The target is an ANTAR domain-containing protein from Nocardia. The site combines a helical surface, which carries both nonpolar and charged side chains, with strands and loops near the N-terminus.

Target sequence: MTIYTTDDWCMTSDRSHESAVRVADGWTLAWRCSWLPDRLLTRAQALAAMVLAEIVADGGCQHDERLQGRVIASAGELGIPVEQAVFVLSRRRSA

Starting antibody Fv: VH: EVTLKESGPALVKPTQTLTLTCTFSGFSLSDSDIQVGWIRQPPGKALEWLANIDNKDNKFYNPSLKNRLTISKDTSKNQVVLTMTNMDPVDTATYYCARQENDAFAVWGQGTMVTVSS VL: DIQMTQSPSSLSASVGDRVTITCLASEDILNYLAWYQQKPGKAPKLLIYAASFLQSGVPSRFSGSGSGTDYTLTISSLQPEDFATYYCQQDVLAPLTFGGGTKVEIK

In silico complex, binder last:
């Protein structure tokens, strides 16, 4: 699973419908992610948000220690509890 | 046993198009967690990722080379093909194909040396 | 692009030594880190994936650690077959990028 970017303006995933976009040039807090709409993010936080979205969409993290470690690292970068992140993302899966 | 093997020309002239074939056995590109990628290594230098392809025919390219690369697959032949246009002496390298699993290149071919020279 | 910087670029060690190699990412790669071993004239061999997970068939003297931007490969007791070049690689954000390598030589 790898996050893809278009000219450093957008982050997308082939596993999740969530996306992140850069909404300002030259600013540290310049990114917005679809599942965190009320929060401006650094580039590192946007990447972490996209990684979380991708792992939750894949659905295997409870069975895979490497994915659990990445969930913990990504939630730490965002400063939110793992359980809260998983809860929000699980409700946003496509119907 | 999973194996991959690169084949193609050992010598190409500048401006020519390089076509490399990766023939693999012991798996198919039917698993959504499996990709086949191409990586090159100039003599005495670091590894450089070129492209990946997955089971759904999604194709991923190094942006620095995107206009020169085409990756494709033939699942009936267990082959992945890389085409690189407008070859230059700087492209002289050993070219590897590799199976990516668990977000790492777990199984590699032996590599094929491609020299670009007049 | 995420730049991967390895240190040292080379080192000399004796059989039985504990060896550590470091890899610094230009940004947090969230444990999307692999380590490879390469001997002259051979393809790379995967040692460690997801920062700390040992690939099947790799001796337990190899271990990976670290988080964020800082990652380490450790060989607890160097063996004659471990003299090689080692590469780190990130897989969180395309393009996939490798470190410049660390050559481990016999003293």
């Amino acid at each position: 699973m790898t996050i893809y970017t278009t000219d450093d303006w957008c982050m997308t995933s082939d596993r999740s419908h969530e996306s992140a976009v850069r909404v300002a040039d030259g600013w540290t807090l310049a990114w917005r992610c679809s599942w965190l709409p009320d929060r401006l993010l650094t580039r590192a936080q946007a990447l972490a948000a996209m990684v979380l979205a991708e792992i939750v969409a894949d659905g295997g993290c409870q069975h895979d220690e490497r994915l659990q470690g990445r969930v913990i690292a990504s939630a730490g970068e965002l400063g939110i509890p793992v359980e809260q992140a998983v809860f929000v993302l699980s409700r946003r899966r496509s119907a | 046993e999973v194996t991959l093997k690169e084949s193609g020309p050992a010598l190409v002239k500048p401006t020519q198009t390089l076509t490399l074939t990766c023939t693999f056995s012991g798996f198919s590109l039917s698993d959504s967690d499996i990709q086949v990628g191409w990586i090159r290594q100039p003599p005495g230098k670091a590894l450089e990722w070129l492209a990946n392809i997955d089971n759904k025919d999604n194709k991923f390219y190094n942006p620095s080379l995107k206009n020169r690369l085409t990756i494709s697959k033939d699942t009936s032949k267990n082959q992945v093909v890389l085409t690189m246009t407008n070859m230059d002496p700087v492209d002289t390298a050993t070219y590897y194909c590799a199976r990516q699993e668990n977000d790492a290149f777990a199984v590699w071919g032996q590599g094929t040396m491609v020299t670009v020279s007049s | 692009d995420i730049q991967m910087t390895q240190s040292p670029s080379s080192l000399s060690a004796s059989v039985g030594d504990r060896v550590t190699i470091t890899c610094l990412a230009s940004e947090d790669i969230l444990n999307y880190l692999a380590w490879y071993q390469q001997k002259p004239g051979k393809a790379p061999k995967l040692l460690i994936y997801a920062a700390s997970f040992l690939q099947s068939g790799v001796p337990s003297r190899f271990s990976g650690s670290g988080s964020g931007t800082d990652y380490t490969l450790t060989i607890s007791s160097l063996q004659p077959e471990d003299f090689a070049t080692y590469y780190c690689q990130q897989d969180v954000l395309a393009p996939l990028t490798f470190g410049g390598g660390t050559k481990v030589e016999i003293k």

Antibody residues are marked heavy or light and numbered sequentially along each chain, not by an antibody scheme. Every structure and outcome here reflects a prediction model's view of the interface rather than a laboratory measurement. Each variant is made from the template, the best design so far.

## Variant 1

Problem: In CDR-L1, light L30 rests against target A48, V51 and A73, and light Y32 against target V51 and R70. What do light L30Y and Y32W do together?

Solution: Predicted affinity falls steeply, and the starting design remains the template. The model cannot place the antibody reliably. The larger rings may crowd the target's helices, though neither mutation can be blamed individually.

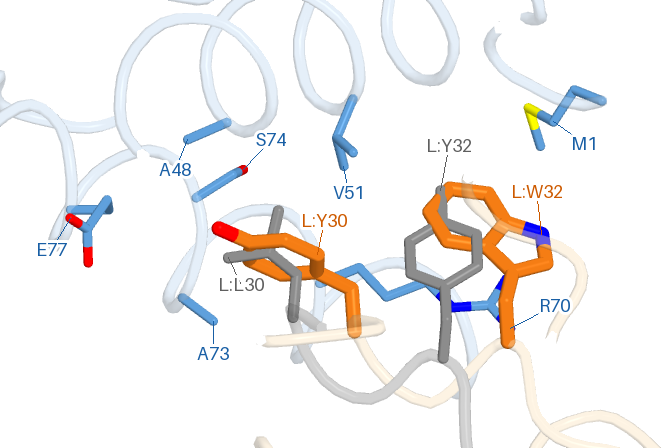
Light L30Y and Y32W, with old side chains in gray, new ones in orange and target residues, including A48, V51, R70 and A73, in blue. Each close-up shows one of several predicted models, with close polar atoms joined by dashes; the description keeps to bonds found in a majority of the models.

## Variant 2

Problem: Light F53 in CDR-L2 lies against target E65 and R66, while light L93 in CDR-L3 touches target I3, T5 and L47. How does light F53A with L93I fare?

Solution: This variant is far less likely to bind, by the model, and is dropped. No dependable pose emerges. Losing the ring's broad contact could be responsible, as could the altered branching at light 93.

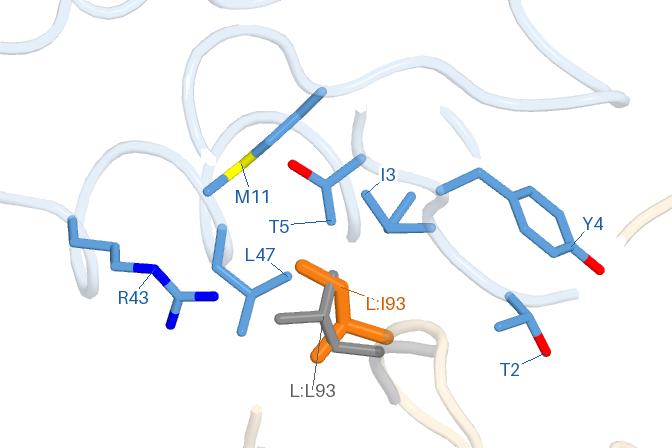
Light L93I beside target I3, T5 and L47.

## Variant 3

Problem: Light A94 in CDR-L3 makes a backbone-to-backbone hydrogen bond with target I3 and sits against target Y4. What follows from light A94L?

Solution: The mutation is predicted to be severely damaging, so alanine stays. The binding geometry becomes uncertain. Paired backbones lie close together, which probably leaves too little room for leucine.

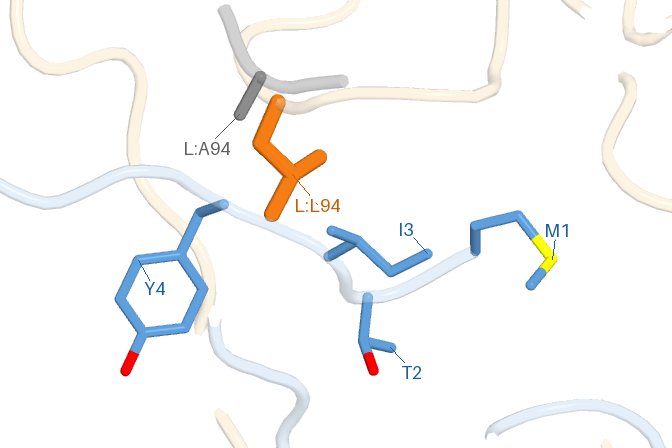
Light A94L with target M1, T2, I3 and Y4.

## Variant 4

Problem: Heavy S32 in CDR-H1 has a backbone hydrogen bond with target R15, and light L30 meets target A48, V51 and A73. What happens with heavy S32T plus light L30I?

Solution: The pair is predicted to be tolerated, with little net change, and the template stands. Heavy T32 has no lasting contact. Light I30 keeps target A48 and V51 but exchanges A73 for L47 and R70, while light E27 gains packing against target R43. Isoleucine seems to preserve the nonpolar fit, although gains and losses may be cancelling.

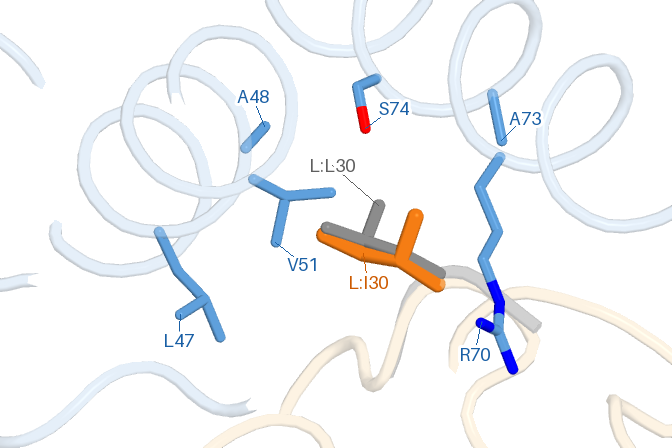
Light L30I among target L47, A48, V51, R70 and A73.

## Variant 5

Problem: What does light L30T do on its own, replacing the leucine that touches target A48, V51 and A73?

Solution: The variant is expected to be a much weaker binder and is set aside. Its contacts cannot be assigned with confidence. Threonine branches like isoleucine but is smaller and polar, so it probably covers this nonpolar patch poorly.

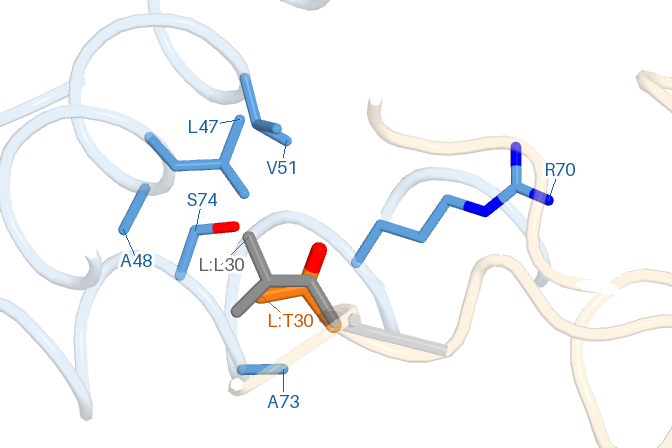
Light L30T near target A48, V51 and A73.

## Variant 6

Problem: In CDR-H2, heavy D54 lies near another negative charge, target D14, and heavy F60 leans on target Y4. What comes of heavy D54V with F60M?

Solution: Predicted affinity falls, and neither mutation is kept. Heavy V54 finds no steady partner, and heavy M60 touches target T2 instead of Y4. Heavy D33 loses its salt bridge to target R15, along with its proximity to the like-charged target D58, and light N31 loses its backbone hydrogen bond with target R70. These losses may outweigh any relief from repulsion, but the mutations' effects cannot be separated.

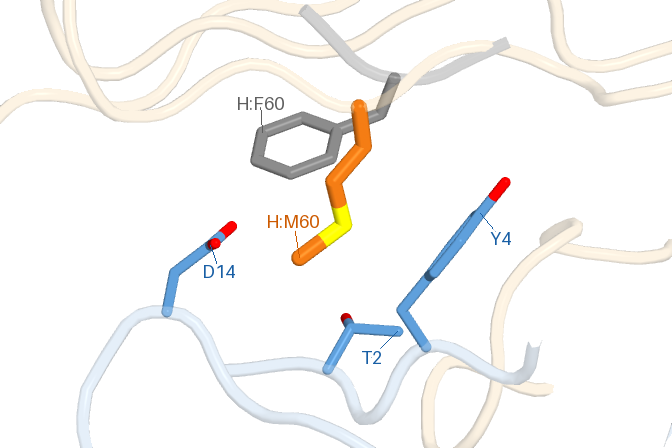
Heavy F60M with target T2, Y4 and D14.

## Variant 7

Problem: How does the interface respond to light L30W, which puts tryptophan where leucine contacts target A48, V51 and A73?

Solution: The antibody is predicted to bind far worse, so leucine remains. The model settles on no clear arrangement. Taken with the tyrosine, isoleucine and threonine variants, this suggests that the position needs moderate size as well as nonpolar character.

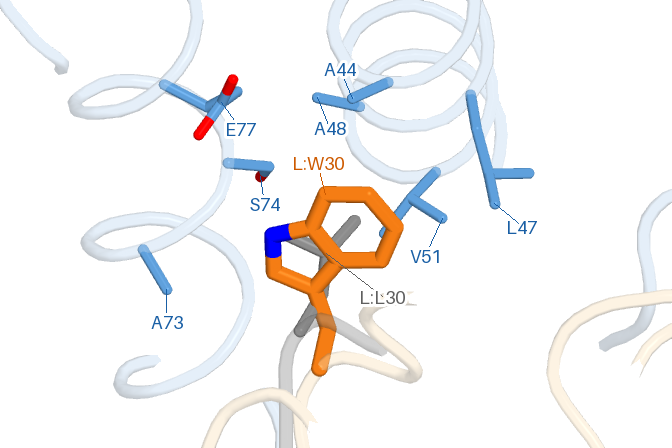
Light L30W amid target L47, A48, V51, A73 and E77.

## Variant 8

Problem: Light V92 in CDR-L3 pairs its backbone with that of target I3 and touches target L47. What is the effect of light V92N?

Solution: By the model, the variant is much less likely to bind, and it is discarded. Its position on the target is uncertain. A polar amide is probably a poor neighbor for target L47, and asparagine may also support an extended backbone less well than valine.

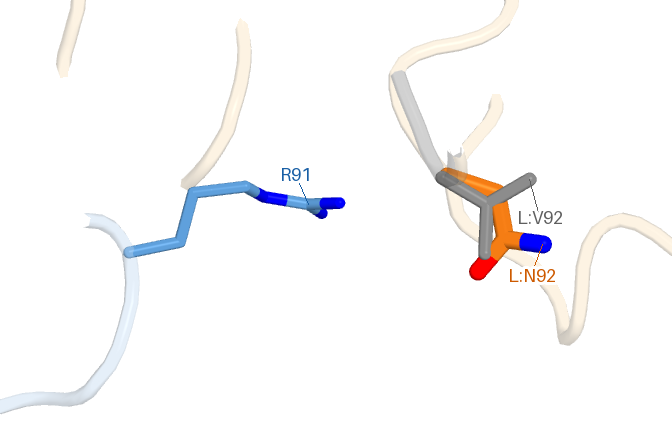
Light V92N and target R91, with the template laid onto the variant's pose.

## Variant 9

Problem: Light L93 nestles among target I3, T5 and L47. What does light L93Y change?

Solution: Predicted affinity falls sharply, leaving the template as it is. No trustworthy contacts can be read from the structure. Tyrosine's long, rigid ring may not fit beside the paired backbones.

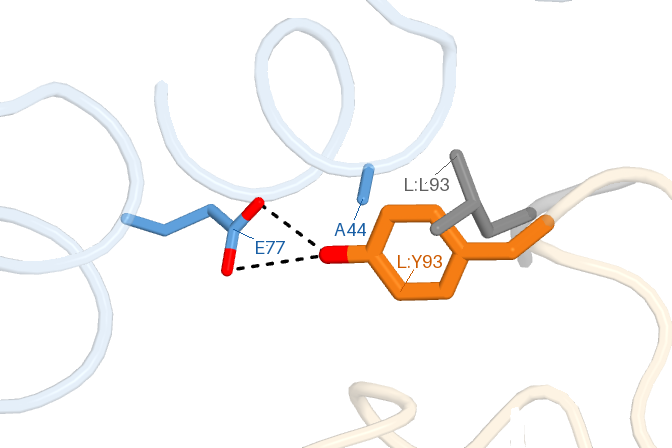
Light L93Y with target A44 and E77, the template overlaid on the variant's pose.

## Variant 10

Problem: Heavy N102 in CDR-H3 only grazes target R66, and light L93 contacts target I3, T5 and L47. What results from heavy N102K with light L93I?

Solution: This variant is expected to be a stronger binder and becomes the template. Heavy K102 lies against target R66, and light I93 keeps leucine's partners, while light D91 loses a hydrogen bond to target T2. These contacts do not readily explain the gain, especially as lysine and arginine are both positive, and neither mutation is tested alone. Since light I93 is accommodated here, light F53A becomes the likelier culprit in variant 2.

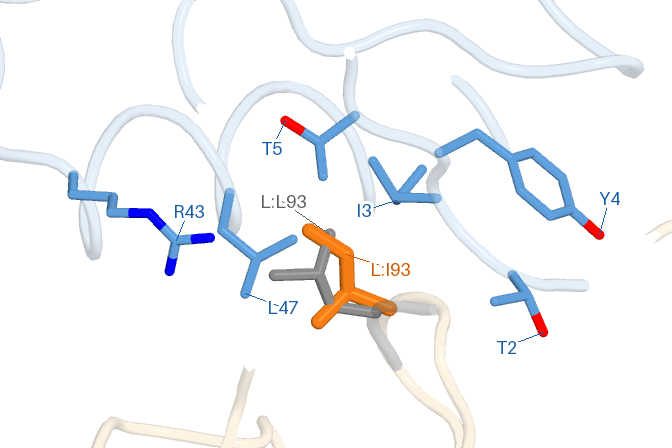
Light L93I alongside target I3, T5, R43 and L47.

## Variant 11

Problem: Light A94 still bonds to the backbone of target I3 and touches target Y4. How does light A94L behave on the new template?

Solution: Again it is predicted to be highly damaging and is not adopted. The pose is once more unreliable, strengthening the inference that space here is tight.

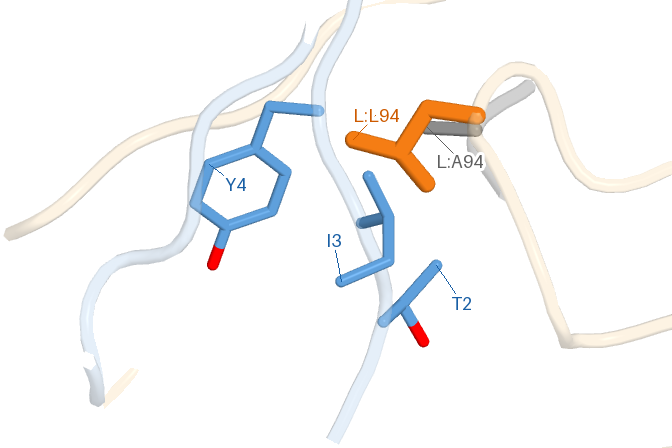
Light A94L next to target T2, I3 and Y4.

## Variant 12

Problem: Light V92 contacts target L47 and hydrogen-bonds with the backbone of target I3. What does the extra carbon of light V92I do?

Solution: The variant is predicted to bind worse, so valine is retained. Light I92 keeps those interactions and also reaches target V51. The contacts do not account for the decline, though crowding is possible: touching more of the target need not mean fitting it better.

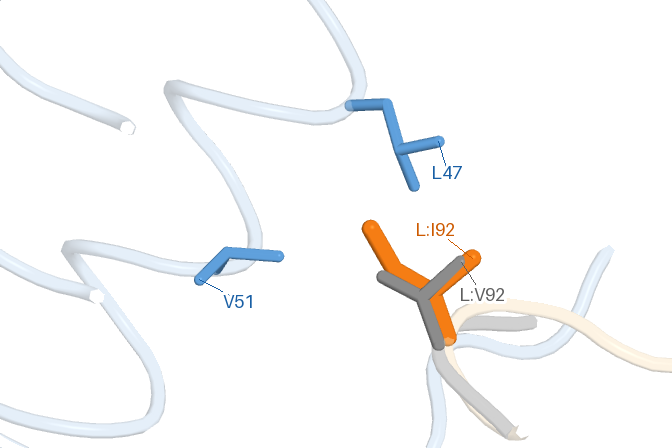
Light V92I with target L47 and V51.

## Variant 13

Problem: Heavy D54 sits close to target D14, acid beside acid. What happens with heavy D54N?

Solution: Predicted affinity rises, and the mutation joins the template. Heavy N54 forms a hydrogen bond with target D14. Asparagine keeps roughly aspartate's shape but is neutral and can donate a hydrogen bond, probably turning repulsion into attraction. The valine side chain in variant 6 also removes the charge but offers no such donor.

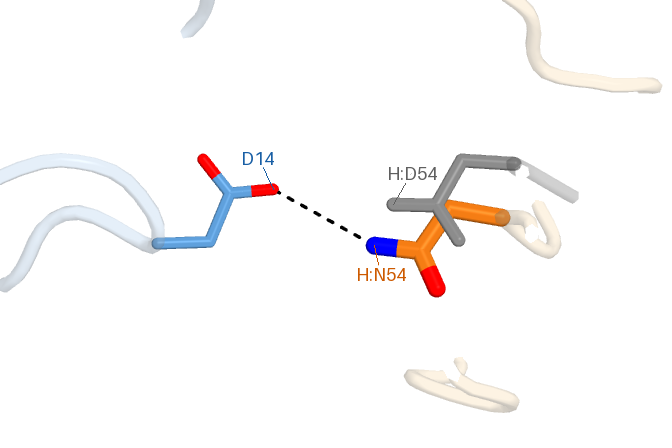
Heavy D54N beside target D14.

## Variant 14

Problem: Light N31 in CDR-L1 has a backbone hydrogen bond with target R70. How does light N31L fare?

Solution: The mutation is predicted to be advantageous and is carried into the template. Light L31 keeps the hydrogen bond and now rests on target G69. Glycine has no side chain, so it likely leaves an open patch of helix that leucine can cover.

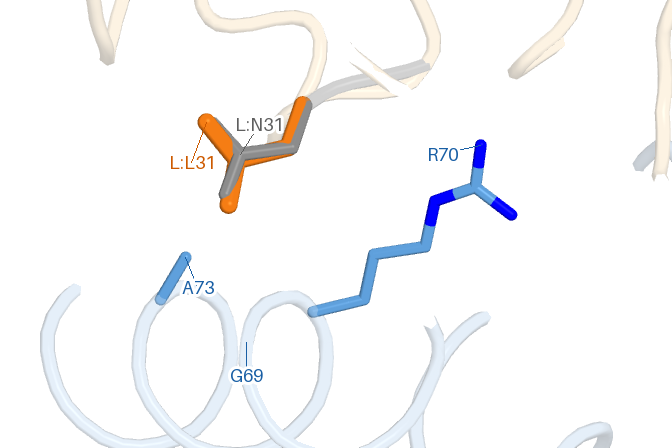
Light N31L near target G69, R70 and A73.

## Variant 15

Problem: Heavy S32 makes a backbone hydrogen bond with target R15, and in the current template heavy K102 only brushes target R66. What do heavy S32P and K102H do?

Solution: Predicted affinity is about the same, and the template is unchanged. Heavy P32 preserves the hydrogen bond, and heavy H102 likewise has only glancing contact with target R66. Neither side chain appears to contribute much directly.

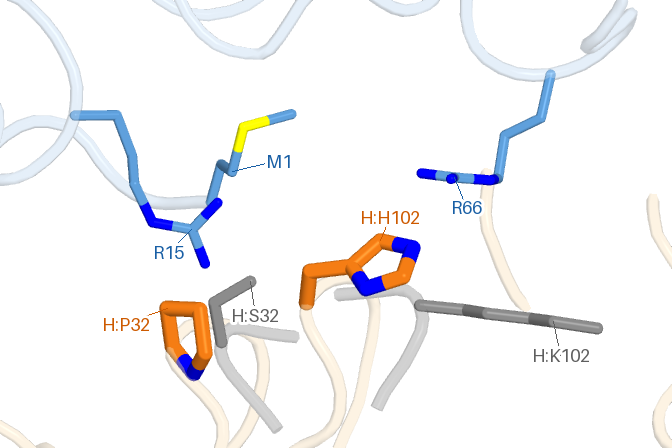
Heavy S32P and K102H with target M1, R15 and R66.

## What the target wants

The best design carries heavy D54N and N102K with light N31L and L93I. It is predicted to bind far better than the starting antibody, and its interface is modelled with confidence.

Its sequence: VH: EVTLKESGPALVKPTQTLTLTCTFSGFSLSDSDIQVGWIRQPPGKALEWLANINNKDNKFYNPSLKNRLTISKDTSKNQVVLTMTNMDPVDTATYYCARQEKDAFAVWGQGTMVTVSS VL: DIQMTQSPSSLSASVGDRVTITCLASEDILLYLAWYQQKPGKAPKLLIYAASFLQSGVPSRFSGSGSGTDYTLTISSLQPEDFATYYCQQDVIAPLTFGGGTKVEIK

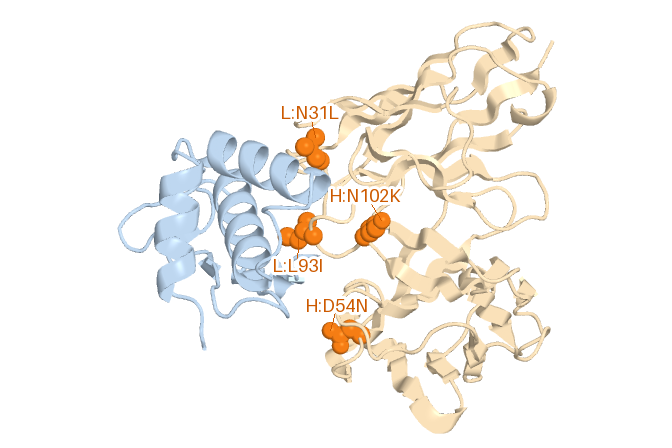
The whole final complex, with the target pale blue, the antibody pale orange and side chains that differ from the start as orange spheres.

The predictions favor a closely fitted light chain. Light V92 and A94 pair with the backbone of target I3 and fare best as valine and alanine, with leucine or isoleucine between them. On the target's helices, the model favors a medium aliphatic side chain at light 30, against A48 and V51, and leucine at light 31, over G69. The best design also keeps aromatic rings at light Y32, light F53 and heavy F60, though none is mutated alone.

Around this core, the predictions favor complementary polar groups, notably a neutral donor at heavy 54 facing target D14. Modelled salt bridges link heavy D33 to target R15, heavy D103 to target R66 and R70, and light E27 to target R43, but their importance is untested. Heavy 32 and 102 appear permissive. The changes to avoid, by the model, are large rings at light 30 or 93, polar side chains at light 30 or 92, and extra bulk at light 92 or 94.